Client: The target is the PTS lactose/cellobiose transporter subunit IIA from Roseburia.

Target sequence: MDHSEECMEMIANAGEAKTLALNALSLAGQGAFKEAEKVLQDSEDALNKAHAAHTKLLFCEAQEEDLKVTLLMMHAGDHLNSADTIKVLVEELIRVYKQTKKGEK

Starting nanobody, numbered sequentially: QVQLVETGGGLVQPGGSLKLSCAASGSISDFNILGWYRQAPGKQRELVATMLGGLPTISEDSVKGRFTISRDNAKNTVYLQMNSLKPEDTAVYYCNALNENTGAEIYWGQGTQVTVSS

Folding the sequences together gives this model.
Amino acid sequence: MDHSEECMEMIANAGEAKTLALNALSLAGQGAFKEAEKVLQDSEDALNKAHAAHTKLLFCEAQEEDLKVTLLMMHAGDHLNSADTIKVLVEELIRVYKQTKKGEK
Amino acid sequence: QVQLVETGGGLVQPGGSLKLSCAASGSISDFNILGWYRQAPGKQRELVATMLGGLPTISEDSVKGRFTISRDNAKNTVYLQMNSLKPEDTAVYYCNALNENTGAEIYWGQGTQVTVSS
Repeated sequence: MDHSEECMEMIANAGEAKTLALNALSLAGQGAFKEAEKVLQDSEDALNKAHAAHTKLLFCEAQEEDLKVTLLMMHAGDHLNSADTIKVLVEELIRVYKQTKKGEK
Repeated sequence: QVQLVETGGGLVQPGGSLKLSCAASGSISDFNILGWYRQAPGKQRELVATMLGGLPTISEDSVKGRFTISRDNAKNTVYLQMNSLKPEDTAVYYCNALNENTGAEIYWGQGTQVTVSS
């Protein structure tokens, strides 16, 4: 069974999640923390869509005796992992920005 | 907004060749995932060939050695060369494009019919 469209959805949503997370980090660096939080929520929504597409592939693997792993699947997995990693780093960096602002008077 | 338009389909005898073109309304240099899909009547649309960051790959075993994906950046066009065509290659062929670095939107063409009939 062809899973290429799920892979394309993973890549598209992971890419959007990464872009939005980096935008949120930029806003937090400017002190715009409320705006950064709204953009970070949009990033999380895109990331959830990418994970939903990935979950469909995991269910297909569990049901198929002969799932063929493709380069596109590996590429999609790389983008999803990259997006997950960037989100975690952005959240921590925003916490650092907030603590830095509390230390400044 | 990018529009993709497929051309080059038609009726061909078994063993024949066709070259499909997918012309983009704008630059394809920003689209680093390009693909050709096909959908036969009553079947799921399936990936035939893809270009991942300039690396052409063939995803369907039944077309390996017969189909080749390529692109011409100067013409903003992606090609699918189809040789040794068989009746089971009869389908509507679609191209698509995605900028994997920015995500958001997958662009699809409207498709071109390929009919292989003796």

Consultant: Every structure and outcome here is a computed prediction, unconfirmed by experiment.

Client: What is the expected binding outcome of L52F in the binder's CDR2?

Consultant: Likely impaired relative to the starting design, which remains our template, the best so far. L52 packs against target L71 and L72, while phenylalanine keeps L71 and trades L72 for H75. Despite small gains elsewhere, the salt bridge from binder D61 to target K68 disappears, along with some packing. The larger ring may shift how the binder sits.

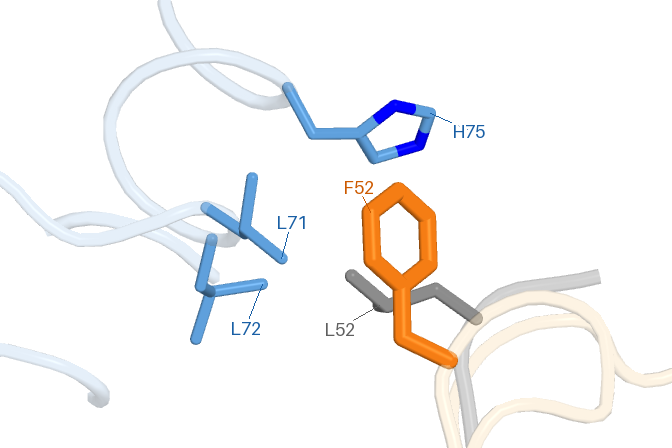
L52F near target L71, L72 and H75, with the old side chain gray, the new one orange and target residues blue. These views use one predicted model apiece and draw its polar contacts as dashes; the discussion ignores those that don't recur across predictions.

Client: Any binding benefit from I106L in CDR3?

Consultant: None, it's a predicted liability. I106 lies against M8, E9 and A12 on a target helix, but leucine retains only M8. The two are equally large, so isoleucine's branch near the backbone probably fits this surface better.

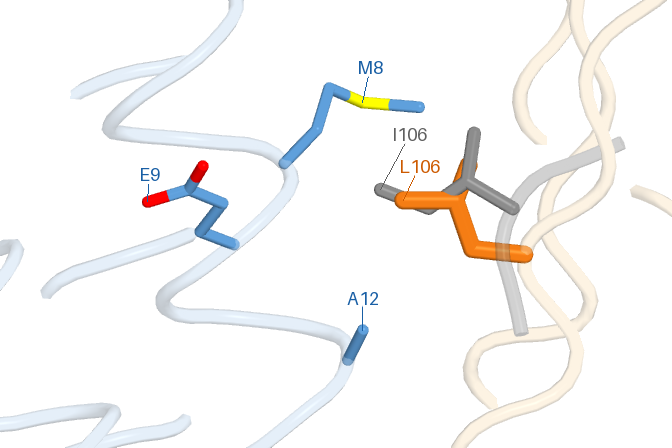
I106L with target M8, E9 and A12.

Client: Consider S59E in CDR2. Does it raise, lower or preserve binding?

Consultant: It preserves it, by prediction. Serine has no stable contact, and glutamate only brushes target K68 and T70, forming no salt bridge with the lysine. The template keeps serine.

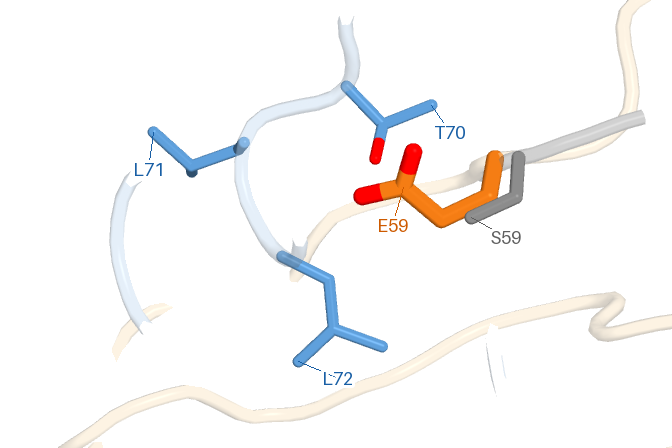
S59E with target T70, L71 and L72.

Client: How should T57I, also in CDR2, compare with the template?

Consultant: Binding is likely improved, and this becomes the template. Threonine makes no lasting contact, whereas isoleucine packs on target L71, a suitably hydrophobic partner. CDR3 also gains a backbone hydrogen bond from T102 and packing from A104, both with target E16, so the benefit may be partly indirect.

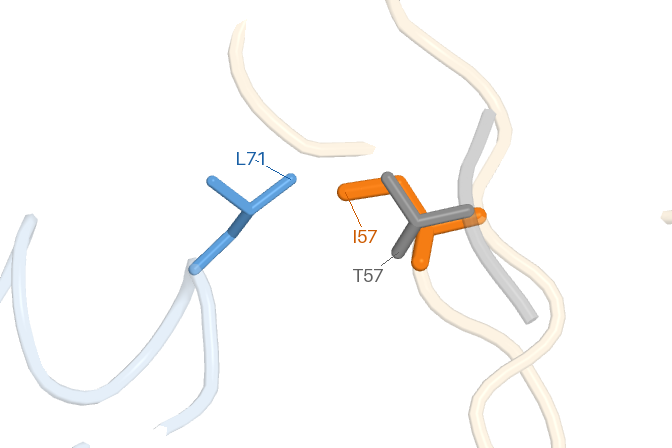
T57I with target L71.

Client: Does binding gain anything from F31K in CDR1?

Consultant: No, it's a large predicted liability, leaving no reliable bound arrangement. F31 has no consistent contact with the target, so the contacts don't explain the loss.

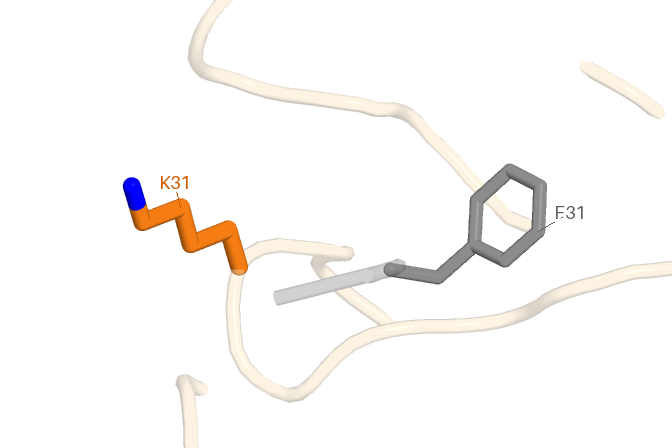
F31K laid onto the template's pose, with no target residue close enough to draw.

Client: Take N101S in CDR3. Does binding rise, fall or hold?

Consultant: It is expected to fall. Asparagine grazes target G15 and T19, and serine only T19. Although binder Y37 and L52 gain contacts, the backbone hydrogen bonds from T102 to target E16 and from A104 to target A12 are lost. Asparagine may help hold the loop in shape.

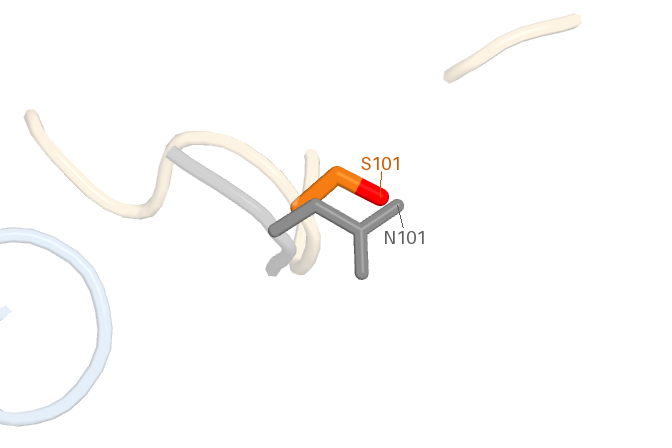
N101S, with no target residue close enough to draw.

Client: What is the outlook for G103A together with I106A, both in CDR3?

Consultant: Binding is likely much impaired, with no dependable docking. G103 sits lightly against target A12, G15 and E16, and I106 covers M8, E9 and A12. Adding a methyl at the first could crowd the helix, and trimming the second could sacrifice packing, but the pair can't separate these effects.

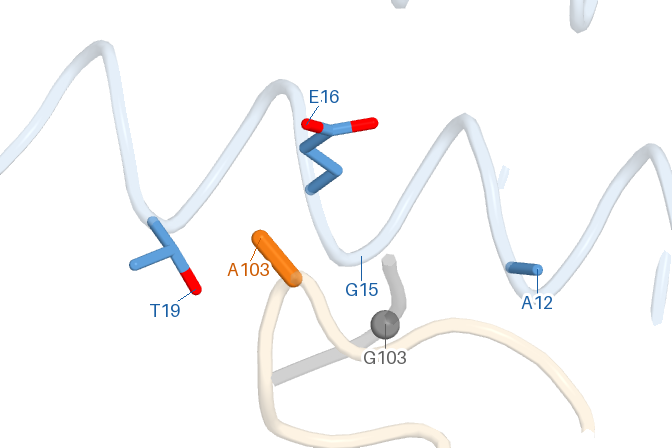
G103A laid onto the template's pose, with target A12, G15, E16 and T19.

Client: Any benefit from N96G, at the base of CDR3?

Consultant: None. The predicted loss is large, and the binder's placement becomes uncertain. N96 only skims target M8, which hardly accounts for that. Perhaps glycine loosens the foot of the loop.

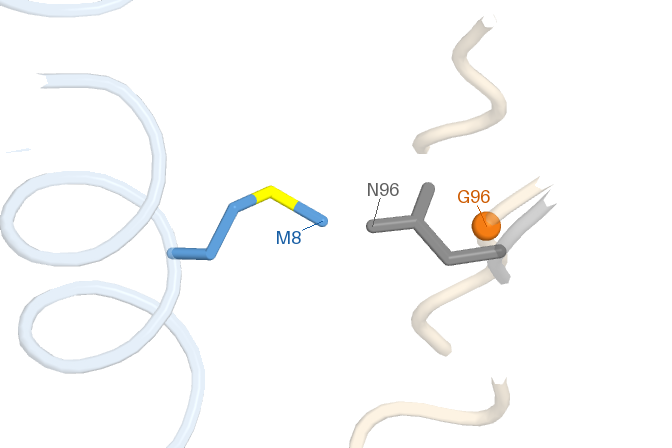
N96G with target M8.

Client: Consider F31K in CDR1 combined with A104G in CDR3. Which way does binding go?

Consultant: Up, by prediction, and both replacements enter the template. K31, like F31, stays clear of stable target contact. G104 gives up alanine's packing on target E16 but keeps the backbone hydrogen bond to A12. Since F31K alone fares so poorly, A104G appears to make the difference, perhaps by letting the loop settle against the helix. Its effect without K31 is unknown.

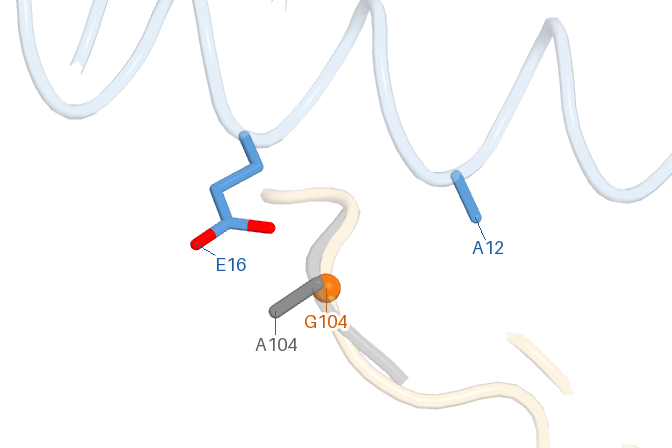
A104G with target A12 and E16.

Client: What do you expect of L52N relative to this template?

Consultant: Likely far weaker binding, with no convincing complex. L52 now only brushes target L72, yet the surroundings are largely hydrophobic, and a polar amide probably suits them badly.

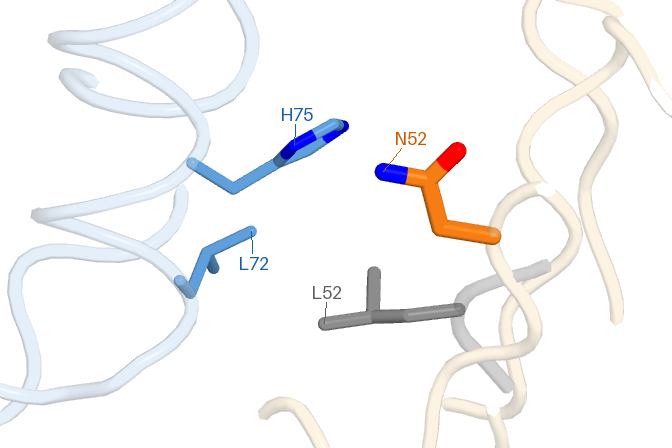
L52N with target L72 and H75.

Client: Is there a benefit from G103I in CDR3?

Consultant: No, it's a severe predicted liability, without a trustworthy pose. G103 lies just over target I11, A12, G15 and E16. A glycine facing a helix at its own glycine allows a very close approach, probably leaving no room for a branched side chain.

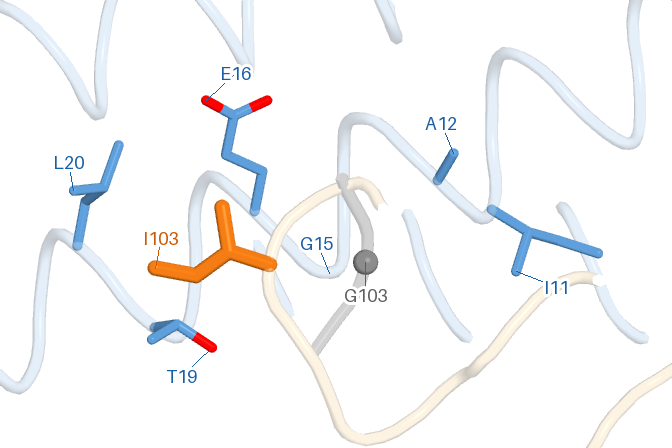
G103I with target I11, A12, G15, E16, T19 and L20.

Client: Consider G103Y. Does it raise, lower or preserve binding?

Consultant: It lowers predicted binding sharply, and no clear binding mode emerges. Tyrosine can pack and hydrogen bond, but its ring would presumably need space that the target helix occupies.

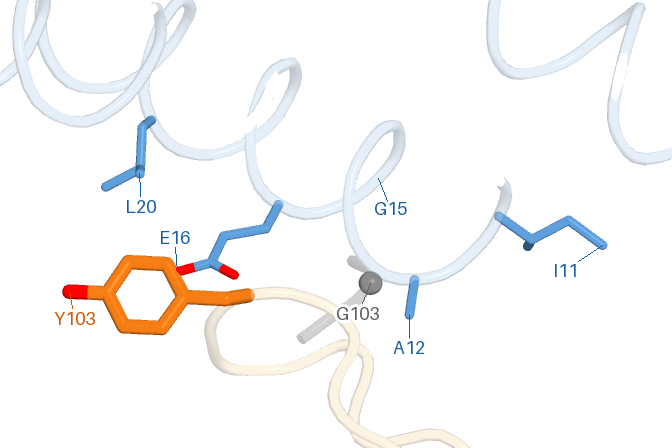
G103Y laid onto the template's pose, with target I11, A12, G15, E16 and L20.

Client: And the expected outcome of G103N?

Consultant: Likely much impaired. Of glycine's light contacts, asparagine keeps only target E16, and the backbone hydrogen bonds from binder T102 and G104 both vanish. This suggests that even a modest polar side chain pushes the loop off the helix.

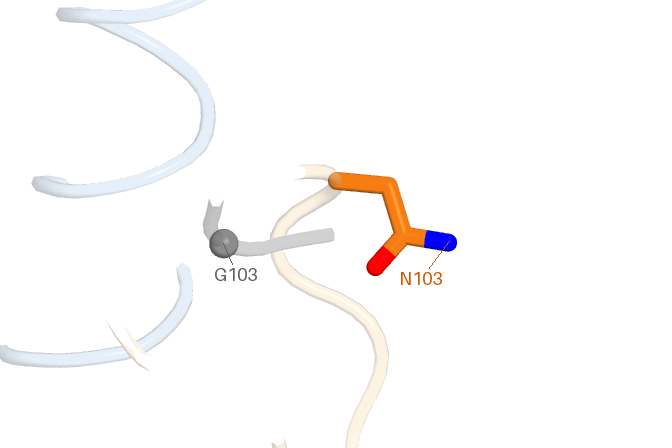
G103N with the old binder laid onto the new pose and no target residue close enough to draw.

Client: Any binding benefit from E100S in CDR3?

Consultant: None. It's a major predicted liability, and the docking becomes unreliable. E100 both hydrogen bonds to and packs against target H75 and H79. Serine is probably too short to span those histidines, and it lacks the carboxylate that suits them.

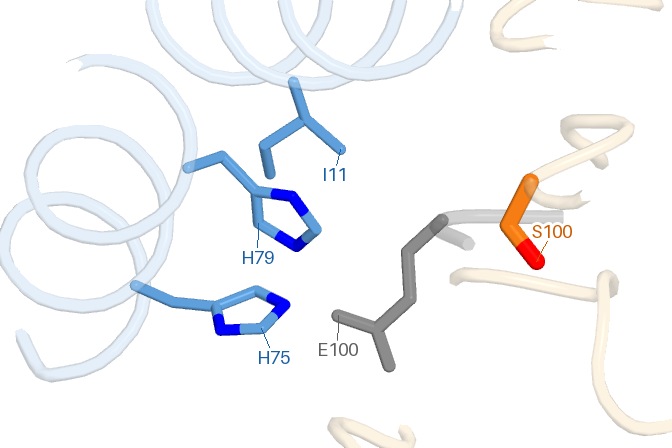
E100S with target I11, H75 and H79.

Client: Take I33V in CDR1 with G104P in CDR3. Does binding rise, fall or hold?

Consultant: It falls steeply in the prediction, with no settled pose. I33 packs on target M8 and I11, and G104 bonds to the backbone of A12. Valine shortens the first side chain and proline constrains the loop, so either could contribute.

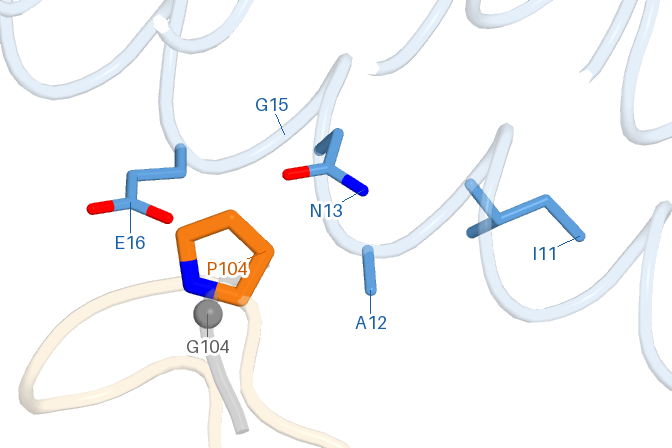
G104P laid onto the template's pose, with target I11, A12, N13, G15 and E16.

Client: How should G104P alone compare with the template?

Consultant: Binding is likely far worse, again without a credible complex. Proline has no backbone NH and restricts the chain's angles, which plausibly disrupts the bond to target A12. It is enough to cause a large loss, leaving the effect of I33V unresolved.

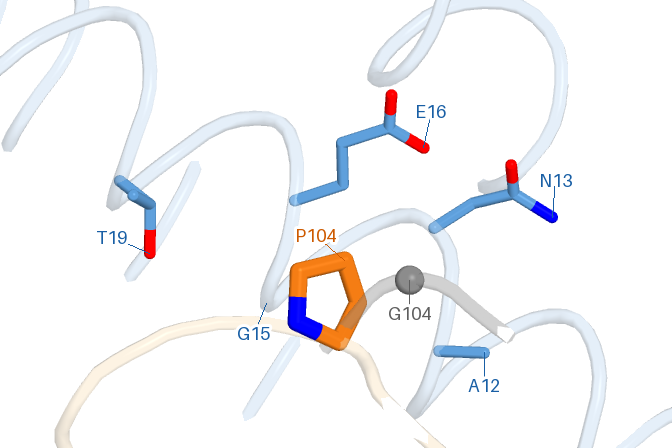
G104P with target A12, N13, G15, E16 and T19.

Client: Does binding gain anything from L52I in CDR2?

Consultant: Yes, a predicted benefit, and it joins the template. Where leucine grazes target L72, isoleucine packs against H75. Phenylalanine also reaches H75 in an earlier design yet fares worse, so that contact alone seems insufficient. With asparagine also disfavored, a compact hydrophobic shape appears to matter.

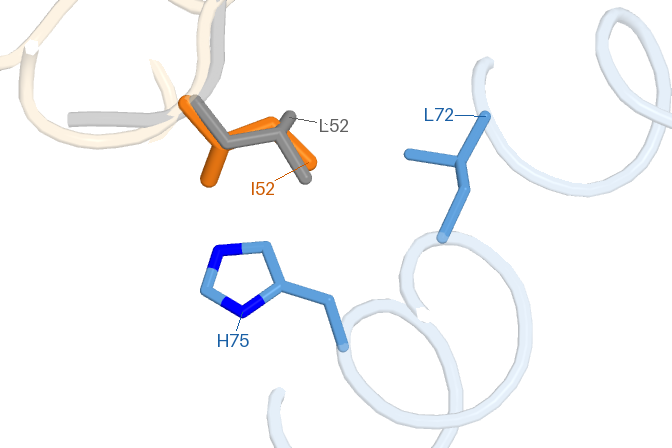
L52I with target L72 and H75.

Client: Consider N101Y with T102P in CDR3. What happens to binding?

Consultant: It is expected to drop greatly. Y101 exchanges light contact with target G15 and T19 for packing on L22. P102 keeps the backbone hydrogen bond to target T19 and packs there, but loses the one to E16. Target M8 also loses binder I33 while gaining Y37, N96 and W108. The new packing apparently fails to offset the losses, though neither replacement can be singled out.

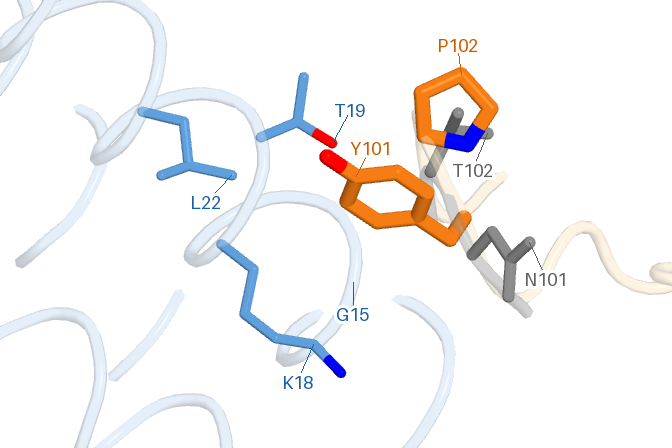
N101Y and T102P with target G15, K18, T19 and L22.

Client: What is the expected outcome of G103W?

Consultant: Likely much impaired, with no reliable placement. Glycine nestles beside target I11, A12, G15 and E16, and the bulky indole probably prevents that approach, as the other side chains tried here seem to.

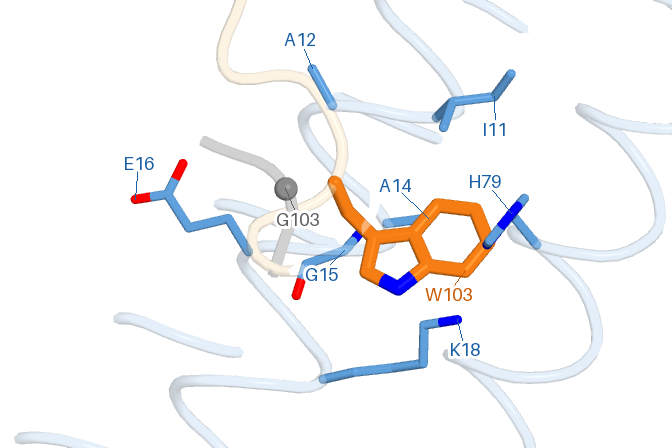
G103W laid onto the template's pose, with target I11, A12, A14, G15, E16, K18 and H79.

Client: Which design comes out best overall?

Consultant: The one carrying F31K, L52I, T57I and A104G. Its predicted binding is far better than the start's, with a confidently modelled interface.

Final sequence: QVQLVETGGGLVQPGGSLKLSCAASGSISDKNILGWYRQAPGKQRELVATMIGGLPIISEDSVKGRFTISRDNAKNTVYLQMNSLKPEDTAVYYCNALNENTGGEIYWGQGTQVTVSS

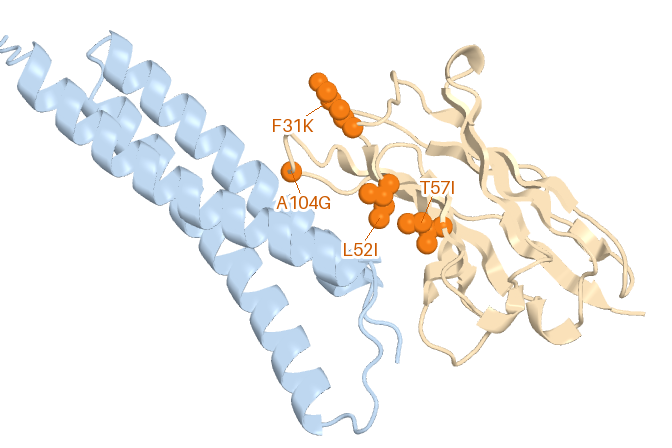
The final complex, with the target pale blue, the binder pale orange and side chains that differ from the start as orange spheres.

Client: What does this target want from a binder?

Consultant: The predictions favor a CDR3 lying close along the target helix, with backbone hydrogen bonds from binder G104 to target A12 and from T102 to E16 and T19. That goes with glycines at binder 103 and 104, asparagines at 96 and 101, and a glutamate at 100 reaching target H75 and H79.

Hydrophobic binder residues I33, L98 and I106 cover the target patch around M8, I11 and A12. In CDR2, isoleucine is favored at 52, against target H75, and at 57, although its contact with L71 doesn't persist in the final model. The framework adds salt bridges from R45 to target E5 and from D61 to K68, plus contacts around target D2, S4 and E5, though no replacement probes these.

In the binder, the predictions argue against side chains at 103, proline at 104, serine at 100 or 101, glycine at 96, leucine at 106, phenylalanine or asparagine at 52, N101Y paired with T102P, and K31 without G104.